User: The target is a putative XRE family transcriptional regulator from Xanthobacter autotrophicus.

Target sequence: MTGYVYAIRSECGLVKIGWSSDPIRRLSKIQSDTPNRCVLVGAYVGGRDLEAEIHDQLRPWRVRGEWFRNDGGVSRMLSSMPRYIPPVKSEAARNSMEYIRKNVLQISQAQMASIAQTSQANVSRWECGKVFPYLNQLEHIREEAQARGIEWNDSLFFGDRSEAAQ

Starting minibinder sequence: MSEEIERLKEQLREAQNIPDAHKRAREALRLAFKLYNALKEDGGELISEEQELDEDGNVESVKYEFRFADGRTFTFEYRAQ

Co-folded model of the target and the binder:
Amino acid sequence: MTGYVYAIRSECGLVKIGWSSDPIRRLSKIQSDTPNRCVLVGAYVGGRDLEAEIHDQLRPWRVRGEWFRNDGGVSRMLSSMPRYIPPVKSEAARNSMEYIRKNVLQISQAQMASIAQTSQANVSRWECGKVFPYLNQLEHIREEAQARGIEWNDSLFFGDRSEAAQ
Amino acid sequence: MSEEIERLKEQLREAQNIPDAHKRAREALRLAFKLYNALKEDGGELISEEQELDEDGNVESVKYEFRFADGRTFTFEYRAQ
């Protein structure tokens, strides 16, 4: 199982450096637990031994647990980290909008509705193929993904993500 | 209007000739979003977005209107079917 040593920056100035097999799911969990904007800065492919090595090297900037100041060695590491590119997954989704919500952002329909500035019922209708999103709603979704540090390509809106097309 | 915006508008018009309805709607949406983004990059402000419905209540077309600081407007639309 592929693992990653990820870095998540909070707008409060702290950086979480941890290990996960799914950094985007970890980002979603952290973001749901705090009002502060959080962004996934990057990730190294590696195991818990790499995490421990990085934590030891960055000890002078540790605040508590896995949280570090965004300064010195931490800041230098963030500037050089490769961006995290989610692996393509063969998971069931009815269409591109459901794929983006469930697999790319890993958020609830209510969270998507808030992002797109629409109702949860309307998000459900997108995912059933009953209505199109407005173009400004697509823009809001892209902006949120980018704000989270997720690598984004507009083709995600228009790709064939049906179960049969995986 | 920039050359890119005018080219995208023409490409969007041409996409309506795609025979397969699914491919037509997807290509139209893709081109419409590119045009939308180009208009925003040029400083356009979205001032209206209107759906036209068919007899069954399904979206037939969507129309967008932008306004620029100098008072110019730009309108485009695409068929969703």
């Amino acid at each position: 199982m592929t693992g990653y040593v990820y870095a998540i920056r909070s707008e409060c100035g702290l950086v979480k450096i941890g290990w996960s097999s799914d950094p985007i799911r970890r980002l979603s969990k952290i973001q749901s637990d705090t009002p502060n904007r959080c962004v996934l800065v990057g990730a190294y492919v590696g195991g818990r031994d790499l995490e421990a090595e990085i934590h030891d090297q960055l000890r002078p900037w540790r605040v508590r647990g896995e949280w570090f100041r965004n300064d010195g060695g931490v800041s230098r590491m963030l500037s050089s980290m490769p961006r995290y590119i989610p692996p393509v997954k063969s998971e069931a989704a009815r269409n591109s909008m459901e794929y983006i919500r469930k697999n790319v952002l890993q958020i609830s329909q209510a969270q998507m509705a808030s992002i797109a500035q629409t109702s949860q019922a309307n998000v459900s209708r997108w995912e059933c193929g009953k209505v199109f999103p407005y173009l400004n709603q697509l823009e809001h979704i892209r902006e949120e993904a980018q704000a989270r540090g997720i690598e984004w390509n507009d083709s995600l809106f228009f790709g064939d993500r049906s179960e049969a097309a995986q | 209007m920039s050359e890119e915006i005018e080219r995208l508008k023409e490409q969007l018009r041409e996409a309506q000739n795609i025979p397969d309805a699914h491919k037509r709607a997807r290509e139209a949406l893709r081109l419409a979003f590119k045009l939308y983004n180009a208009l925003k990059e040029d400083g356009g402000e979205l001032i209206s977005e209107e759906q036209e419905l068919d007899e069954d209540g399904n979206v037939e077309s969507v129309k967008y209107e932008f306004r620029f600081a100098d008072g110019r407007t730009f309108t485009f639309e695409y068929r969703a079917q």

Expert: All structures and binding outcomes here are predictions from modeled interfaces, not measurements.

User: What happens with L to H at position 46 and L to Y at position 53, both in the binder's first strand?

Expert: Predicted affinity is higher, making this design the incumbent. Neither leucine holds a steady contact, but H46 rests against the target's N136, plausibly a good polar partner. Y53 makes no lasting contact, so H46 is the likelier contributor, though the changes are not separated.

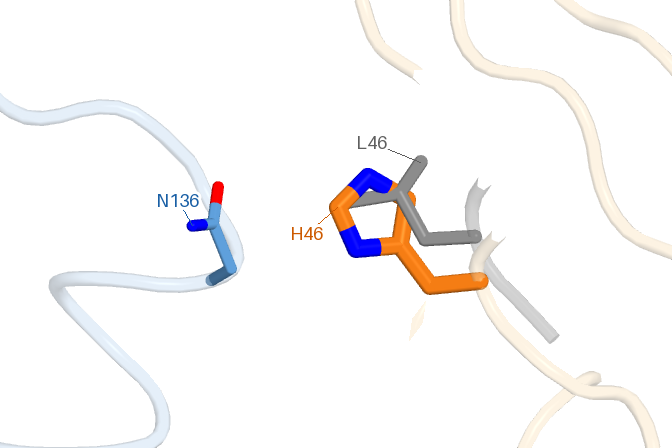
L to H at position 46 beside the target's N136, with old side chains gray, new ones orange and target residues blue. In every panel, a dashed line is a polar contact in that particular model; some don't hold up in repeat predictions, and the text doesn't count them.

User: Now helix 2: A to T at position 32, Y to M at position 36 and K to E at position 40?

Expert: These are computed to be unfavorable. The binder's Y36 lies against the target's L135, N136 and E139 and hydrogen-bonds to E139, while K40 forms a salt bridge with it. None of the replacements keeps a steady contact, and E40 may repel E139. The binder shifts, bringing its H22 against the target's G129, K130 and V131.

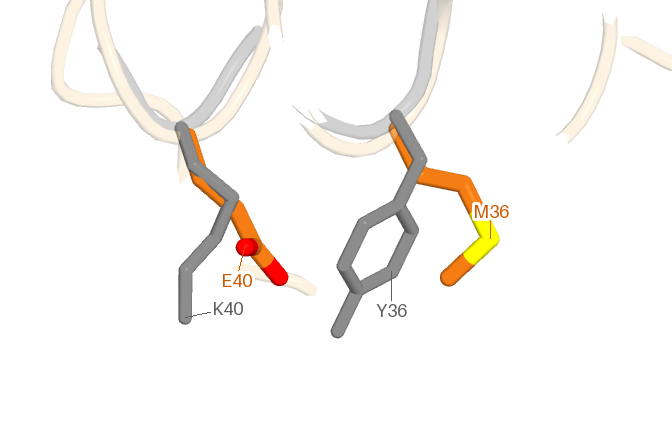
Y to M at position 36 and K to E at position 40, with the old binder overlaid on the new pose and no target residue close enough to draw.

User: And L to N at position 29, in the same helix?

Expert: This is expected to enhance affinity, and it joins the incumbent. Both side chains touch the target's F132 and F158, but the binder's A32 and V62 now settle against the target's L135 and Y134, respectively. A smaller, more polar residue may let the surfaces fit more closely.

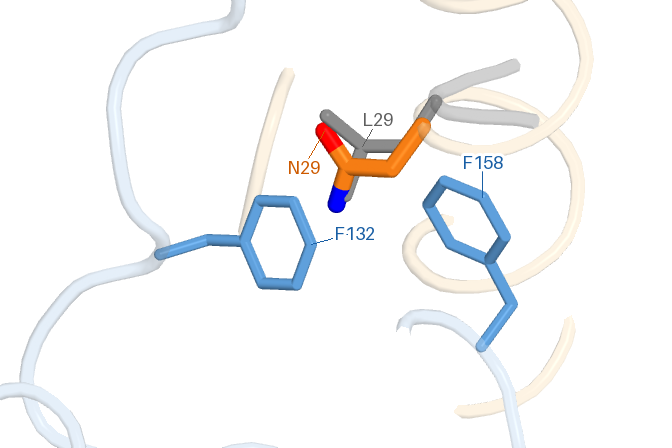
L to N at position 29, near the target's F132 and F158.

User: What about A to V at position 32 with Y to G at position 36?

Expert: That brings a large predicted loss, with no reliable binding pose. Glycine removes the ring and hydroxyl that engage the target's L135, N136 and E139, and may loosen the helix. Valine could also crowd L135 where alanine fits.

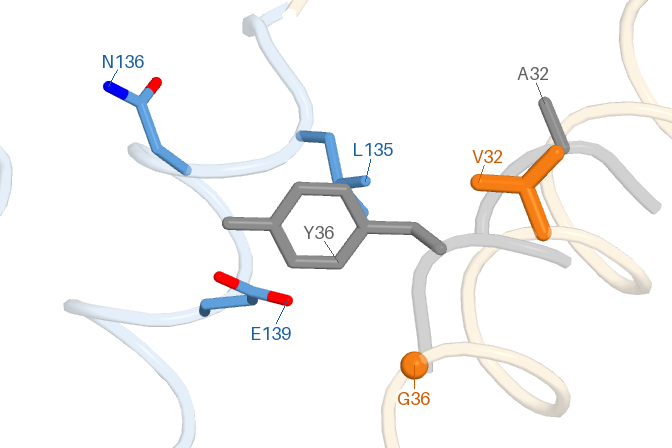
A to V at position 32 and Y to G at position 36, with the target's L135, N136 and E139.

User: Suppose we make A to N at position 32 and, in the terminal loop, A to K at position 80?

Expert: Predicted affinity is lower. N32 only grazes the target's L135, perhaps because an amide suits leucine less well than a methyl does. Position 80 trades a faint contact with the target's F132 for one with the like-charged K130. Either change could be responsible.

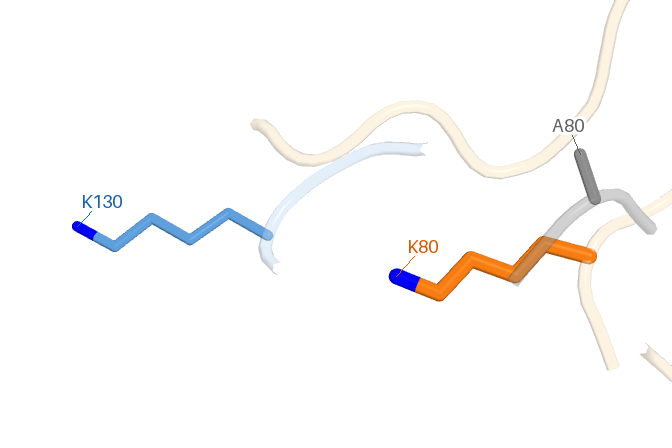
A to K at position 80, near the target's K130.

User: How about R to Y at position 26, in helix 2, and Y to I at position 64, in strand 2?

Expert: The pair is expected to reduce affinity sharply. The incumbent's R26 lies against the target's F158 and forms a salt bridge with D160; uncharged Y26 merely brushes F132 and F158. I64 still touches the target's L135 but loses tyrosine's hydrogen bond to its backbone, and the pose moves.

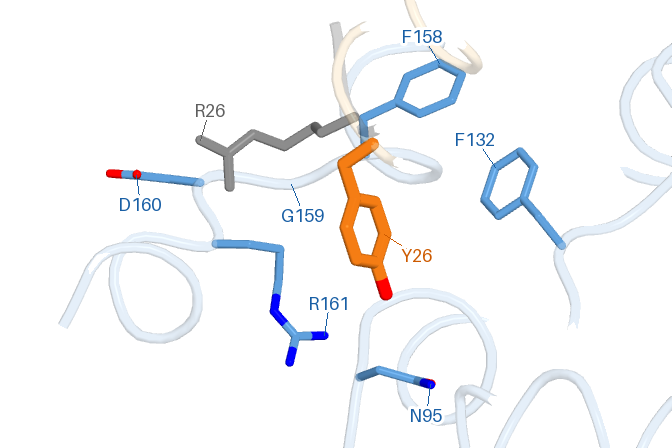
R to Y at position 26, with nearby target residues including F132, F158 and D160.

User: What does N to S at position 29 do?

Expert: Predicted affinity is essentially unchanged, so N29 stays. Serine touches the same target residues, F132 and F158. This suggests that a compact polar side chain is enough, with no specific need for the amide.

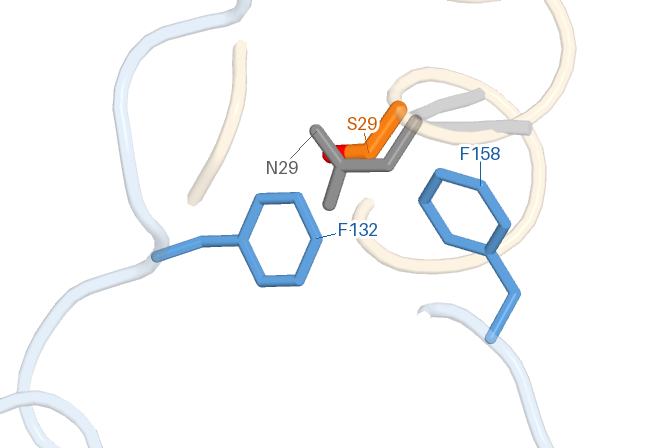
N to S at position 29, beside the target's F132 and F158.

User: And F to D at position 33, in helix 2, with Q to F at position 81, the C-terminus?

Expert: This is computed to be strongly unfavorable, and no dependable pose emerges. The binder's F33 sits among the target's L135, L138, F157 and F158, also touching E139, R142 and D154. Aspartate would put a charge into that largely hydrophobic pocket, near two acids. Q81 hardly reaches the target's K130, so position 33 is the likelier cause.

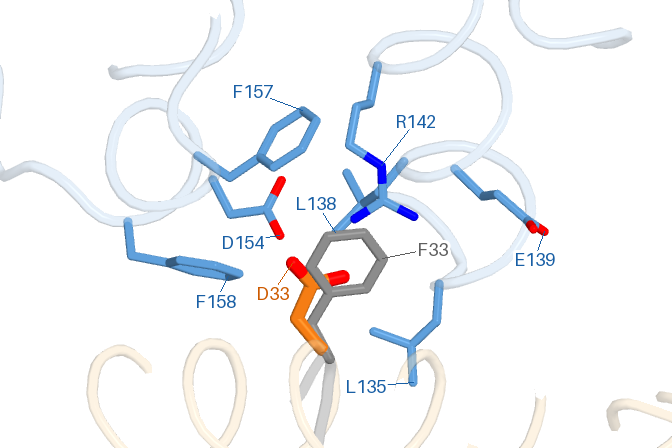
F to D at position 33, overlaid on the earlier pose among target residues including L135, L138, F157 and F158.

User: What follows from R to L at position 30 and N to Q at position 37, both in helix 2?

Expert: A predicted loss follows. L30 keeps contact with the target's F158 and adds S155, while Q37 retains the hydrogen bond to the target's R142. However, the binder's Y36 loses its hold on E139, and A32 leaves L135. The replacements may disturb how the helix sits.

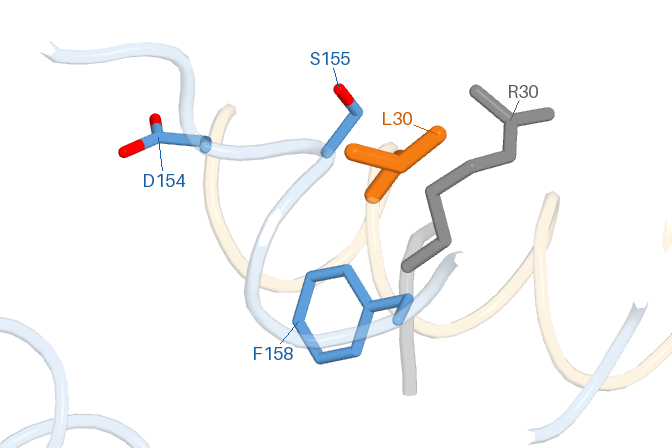
R to L at position 30, near the target's D154, S155 and F158.

User: In strands 2 and 3, what about Y to F at position 64 and Y to W at position 78?

Expert: There is no clear predicted gain or loss, and the incumbent stands. F64 still touches the target's L135 but cannot hydrogen-bond to its backbone, while W78 loses contact with L135. The binder's E49 takes up a bond to that backbone, which may compensate.

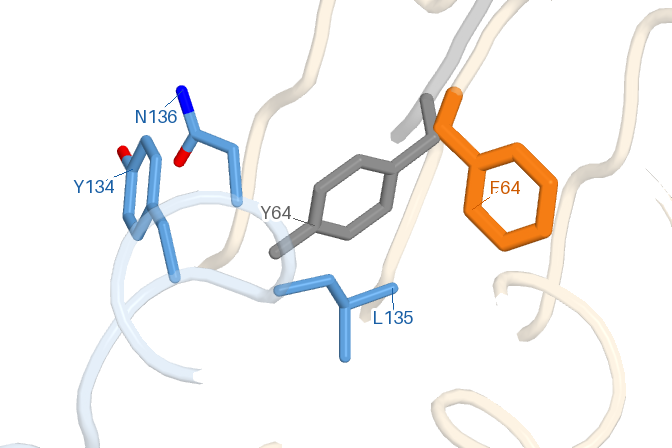
Y to F at position 64, with the target's Y134, L135 and N136.

User: Consider R to Q at position 30, F to L at position 33 and Y to P at position 64.

Expert: Predicted affinity is much lower. Q30 still meets the target's F158, but L33 no longer reaches E139 or R142. P64 scarcely touches the target's L135, loses the hydrogen bond and probably distorts its strand. The binder's E49 again bonds to the L135 backbone, without rescuing the design.

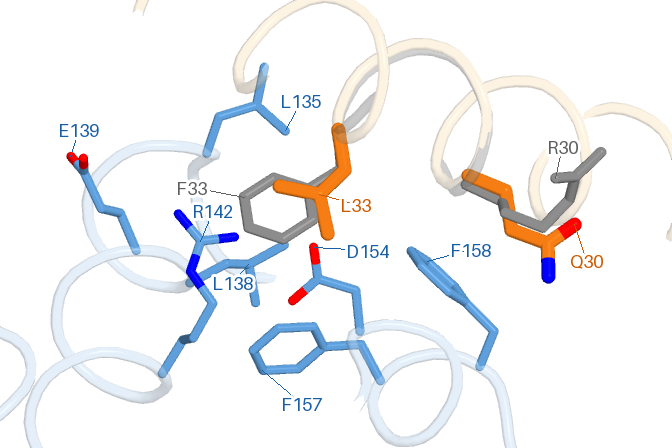
F to L at position 33 and R to Q at position 30, with target residues including L135, E139, R142 and F158.

User: What about A to L at position 32, F to R at position 33 and Y to A at position 36?

Expert: A large predicted loss results, with no trustworthy pose. All three original residues touch the target's L135. Arginine probably fits the hydrophobic pocket poorly, alanine cannot replace tyrosine's bond to the target's E139, and leucine may be too bulky. Their separate effects are unknown.

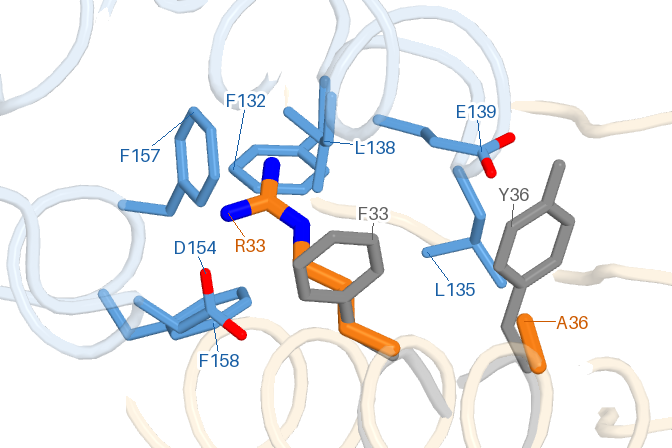
F to R at position 33 and Y to A at position 36, overlaid on the earlier pose near target residues including L135, E139 and F158.

User: How does R to Y at position 30 fare with A to S at position 32?

Expert: It is computed to be about neutral, so neither is kept. Y30 touches the target's F158 and adds R161, while the small S32 preserves contact with L135. The binder's Y64 and Y78 gain hydrogen bonds, but R26 and N29 slip off F158, so the differences may cancel.

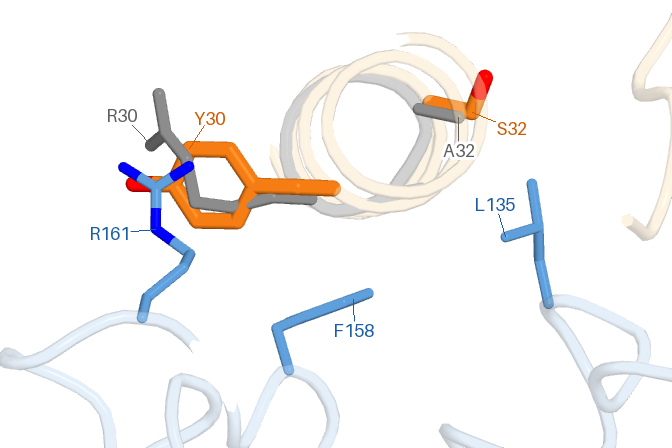
R to Y at position 30 and A to S at position 32, with the target's L135, F158 and R161.

User: And R to K at position 26, F to Y at position 33 and, in strand 3, F to M at position 76?

Expert: Although conservative, these are expected to reduce affinity. K26 loses the salt bridge to the target's D160 and only skims F158. Y33 stays in the pocket and hydrogen-bonds to the target's R142, but leaves E139. M76 has little contact with the target's L135, which also loses the binder's A32 and Y78. Thinner coverage of that leucine may contribute.

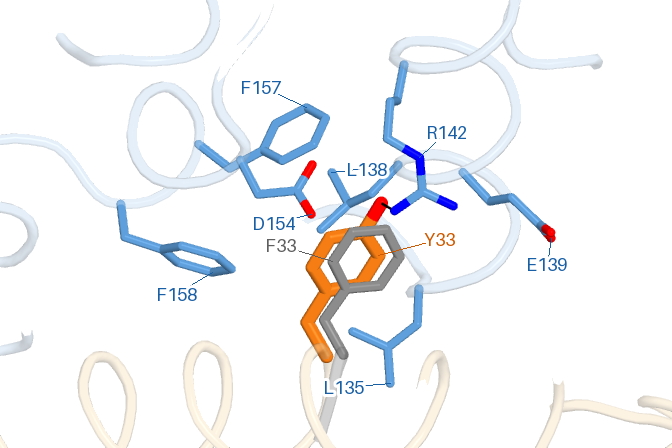
F to Y at position 33, among target residues including L135, E139, R142 and F158.

User: What does H to E at position 46 do?

Expert: On its own, it is computed to be unfavorable. Glutamate barely reaches the target's N136, and the binder's A32, V62 and Y78 lose contacts around the target's Y134 and L135. This supports the idea that the histidine ring helps seat the binder.

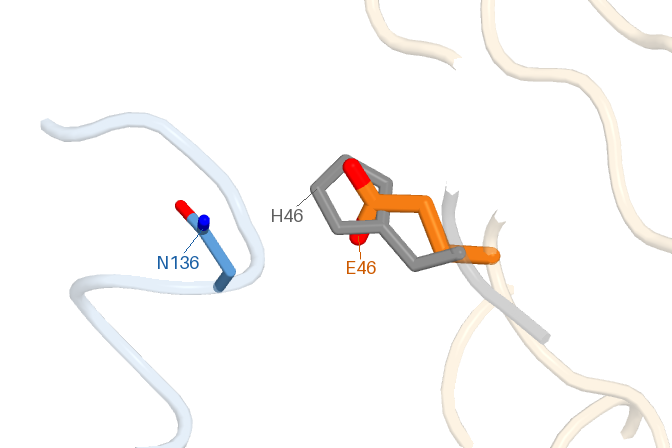
H to E at position 46, beside the target's N136.

User: And Q to E at position 81?

Expert: Predicted affinity holds about level, so Q81 remains. Glutamate replaces a faint contact with the target's K130 with a hydrogen bond to the F132 backbone. At a presumably flexible chain end, that bond may be worth little.

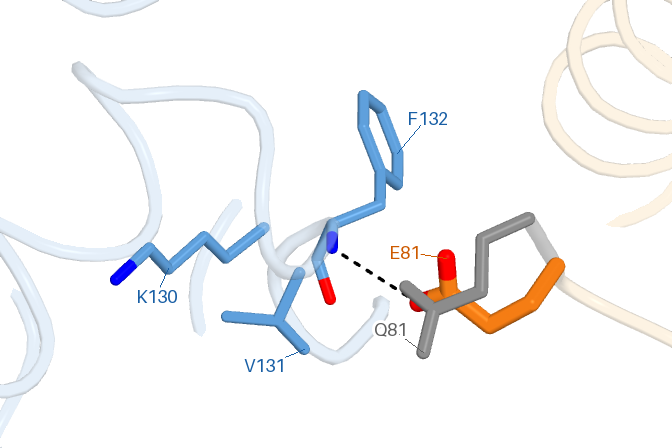
Q to E at position 81, near the target's K130, V131 and F132.

User: What about E to R at position 10 in helix 1, E to D at position 55 in a loop, and S to A at position 61 in strand 2?

Expert: Together they give a predicted gain and enter the incumbent. None has a steady target contact before or after. The binder's K40 gains packing against the target's E139, but that also occurs in designs with lower predicted affinity, so the contacts do not explain this result.

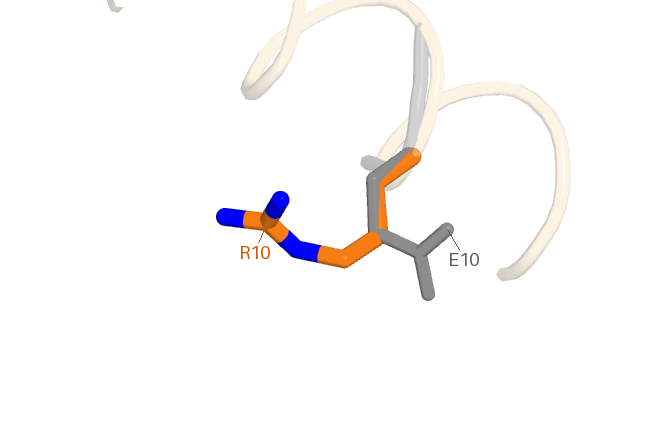
E to R at position 10, with no target residue close enough to draw.

User: Which design is best overall, and what does this target want?

Expert: The best is this incumbent, carrying R10, N29, H46, Y53, D55 and A61. Its modeled interface is confident, and its predicted affinity is much higher than the starting design's.

Final sequence: MSEEIERLKRQLREAQNIPDAHKRAREANRLAFKLYNALKEDGGEHISEEQEYDDDGNVEAVKYEFRFADGRTFTFEYRAQ

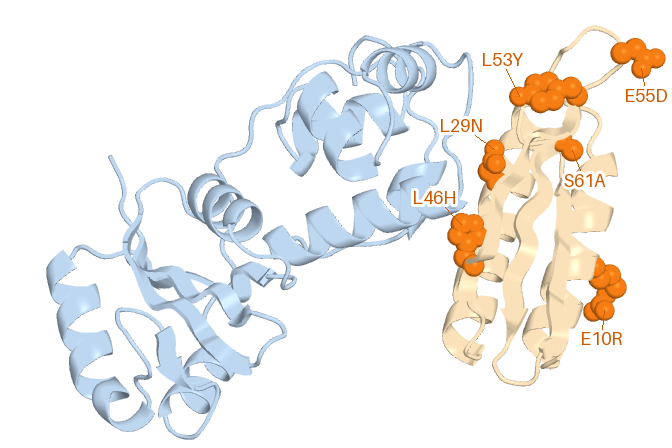
The final complex, with the target pale blue, the binder pale orange and side chains that differ from the start as orange spheres.

The predictions favor an interface built on the binder's helix 2. F33 fills the pocket formed by the target's L135, L138, F157 and F158. Y36 and K40 supply a hydrogen bond and a salt bridge to the target's E139, and N37 bonds to R142 and D154. Beside the target's F158, they favor arginine at binder position 26 and a compact polar residue at 29. Position 32 appears to need a small side chain against L135.

On the binder's strands, the predictions favor histidine at 46 against the target's N136 and aromatic rings at 64 and 76 against L135, while E49, Q51 and V62 cover Y134. The hydroxyl at 64 appears replaceable when another residue supplies the bond.

They argue against glutamate at binder position 46 and, on evidence from combined changes, against a charge at 33, losing the ring at 36 or 64, extra bulk at 32, and an acid at 40 facing the target's E139.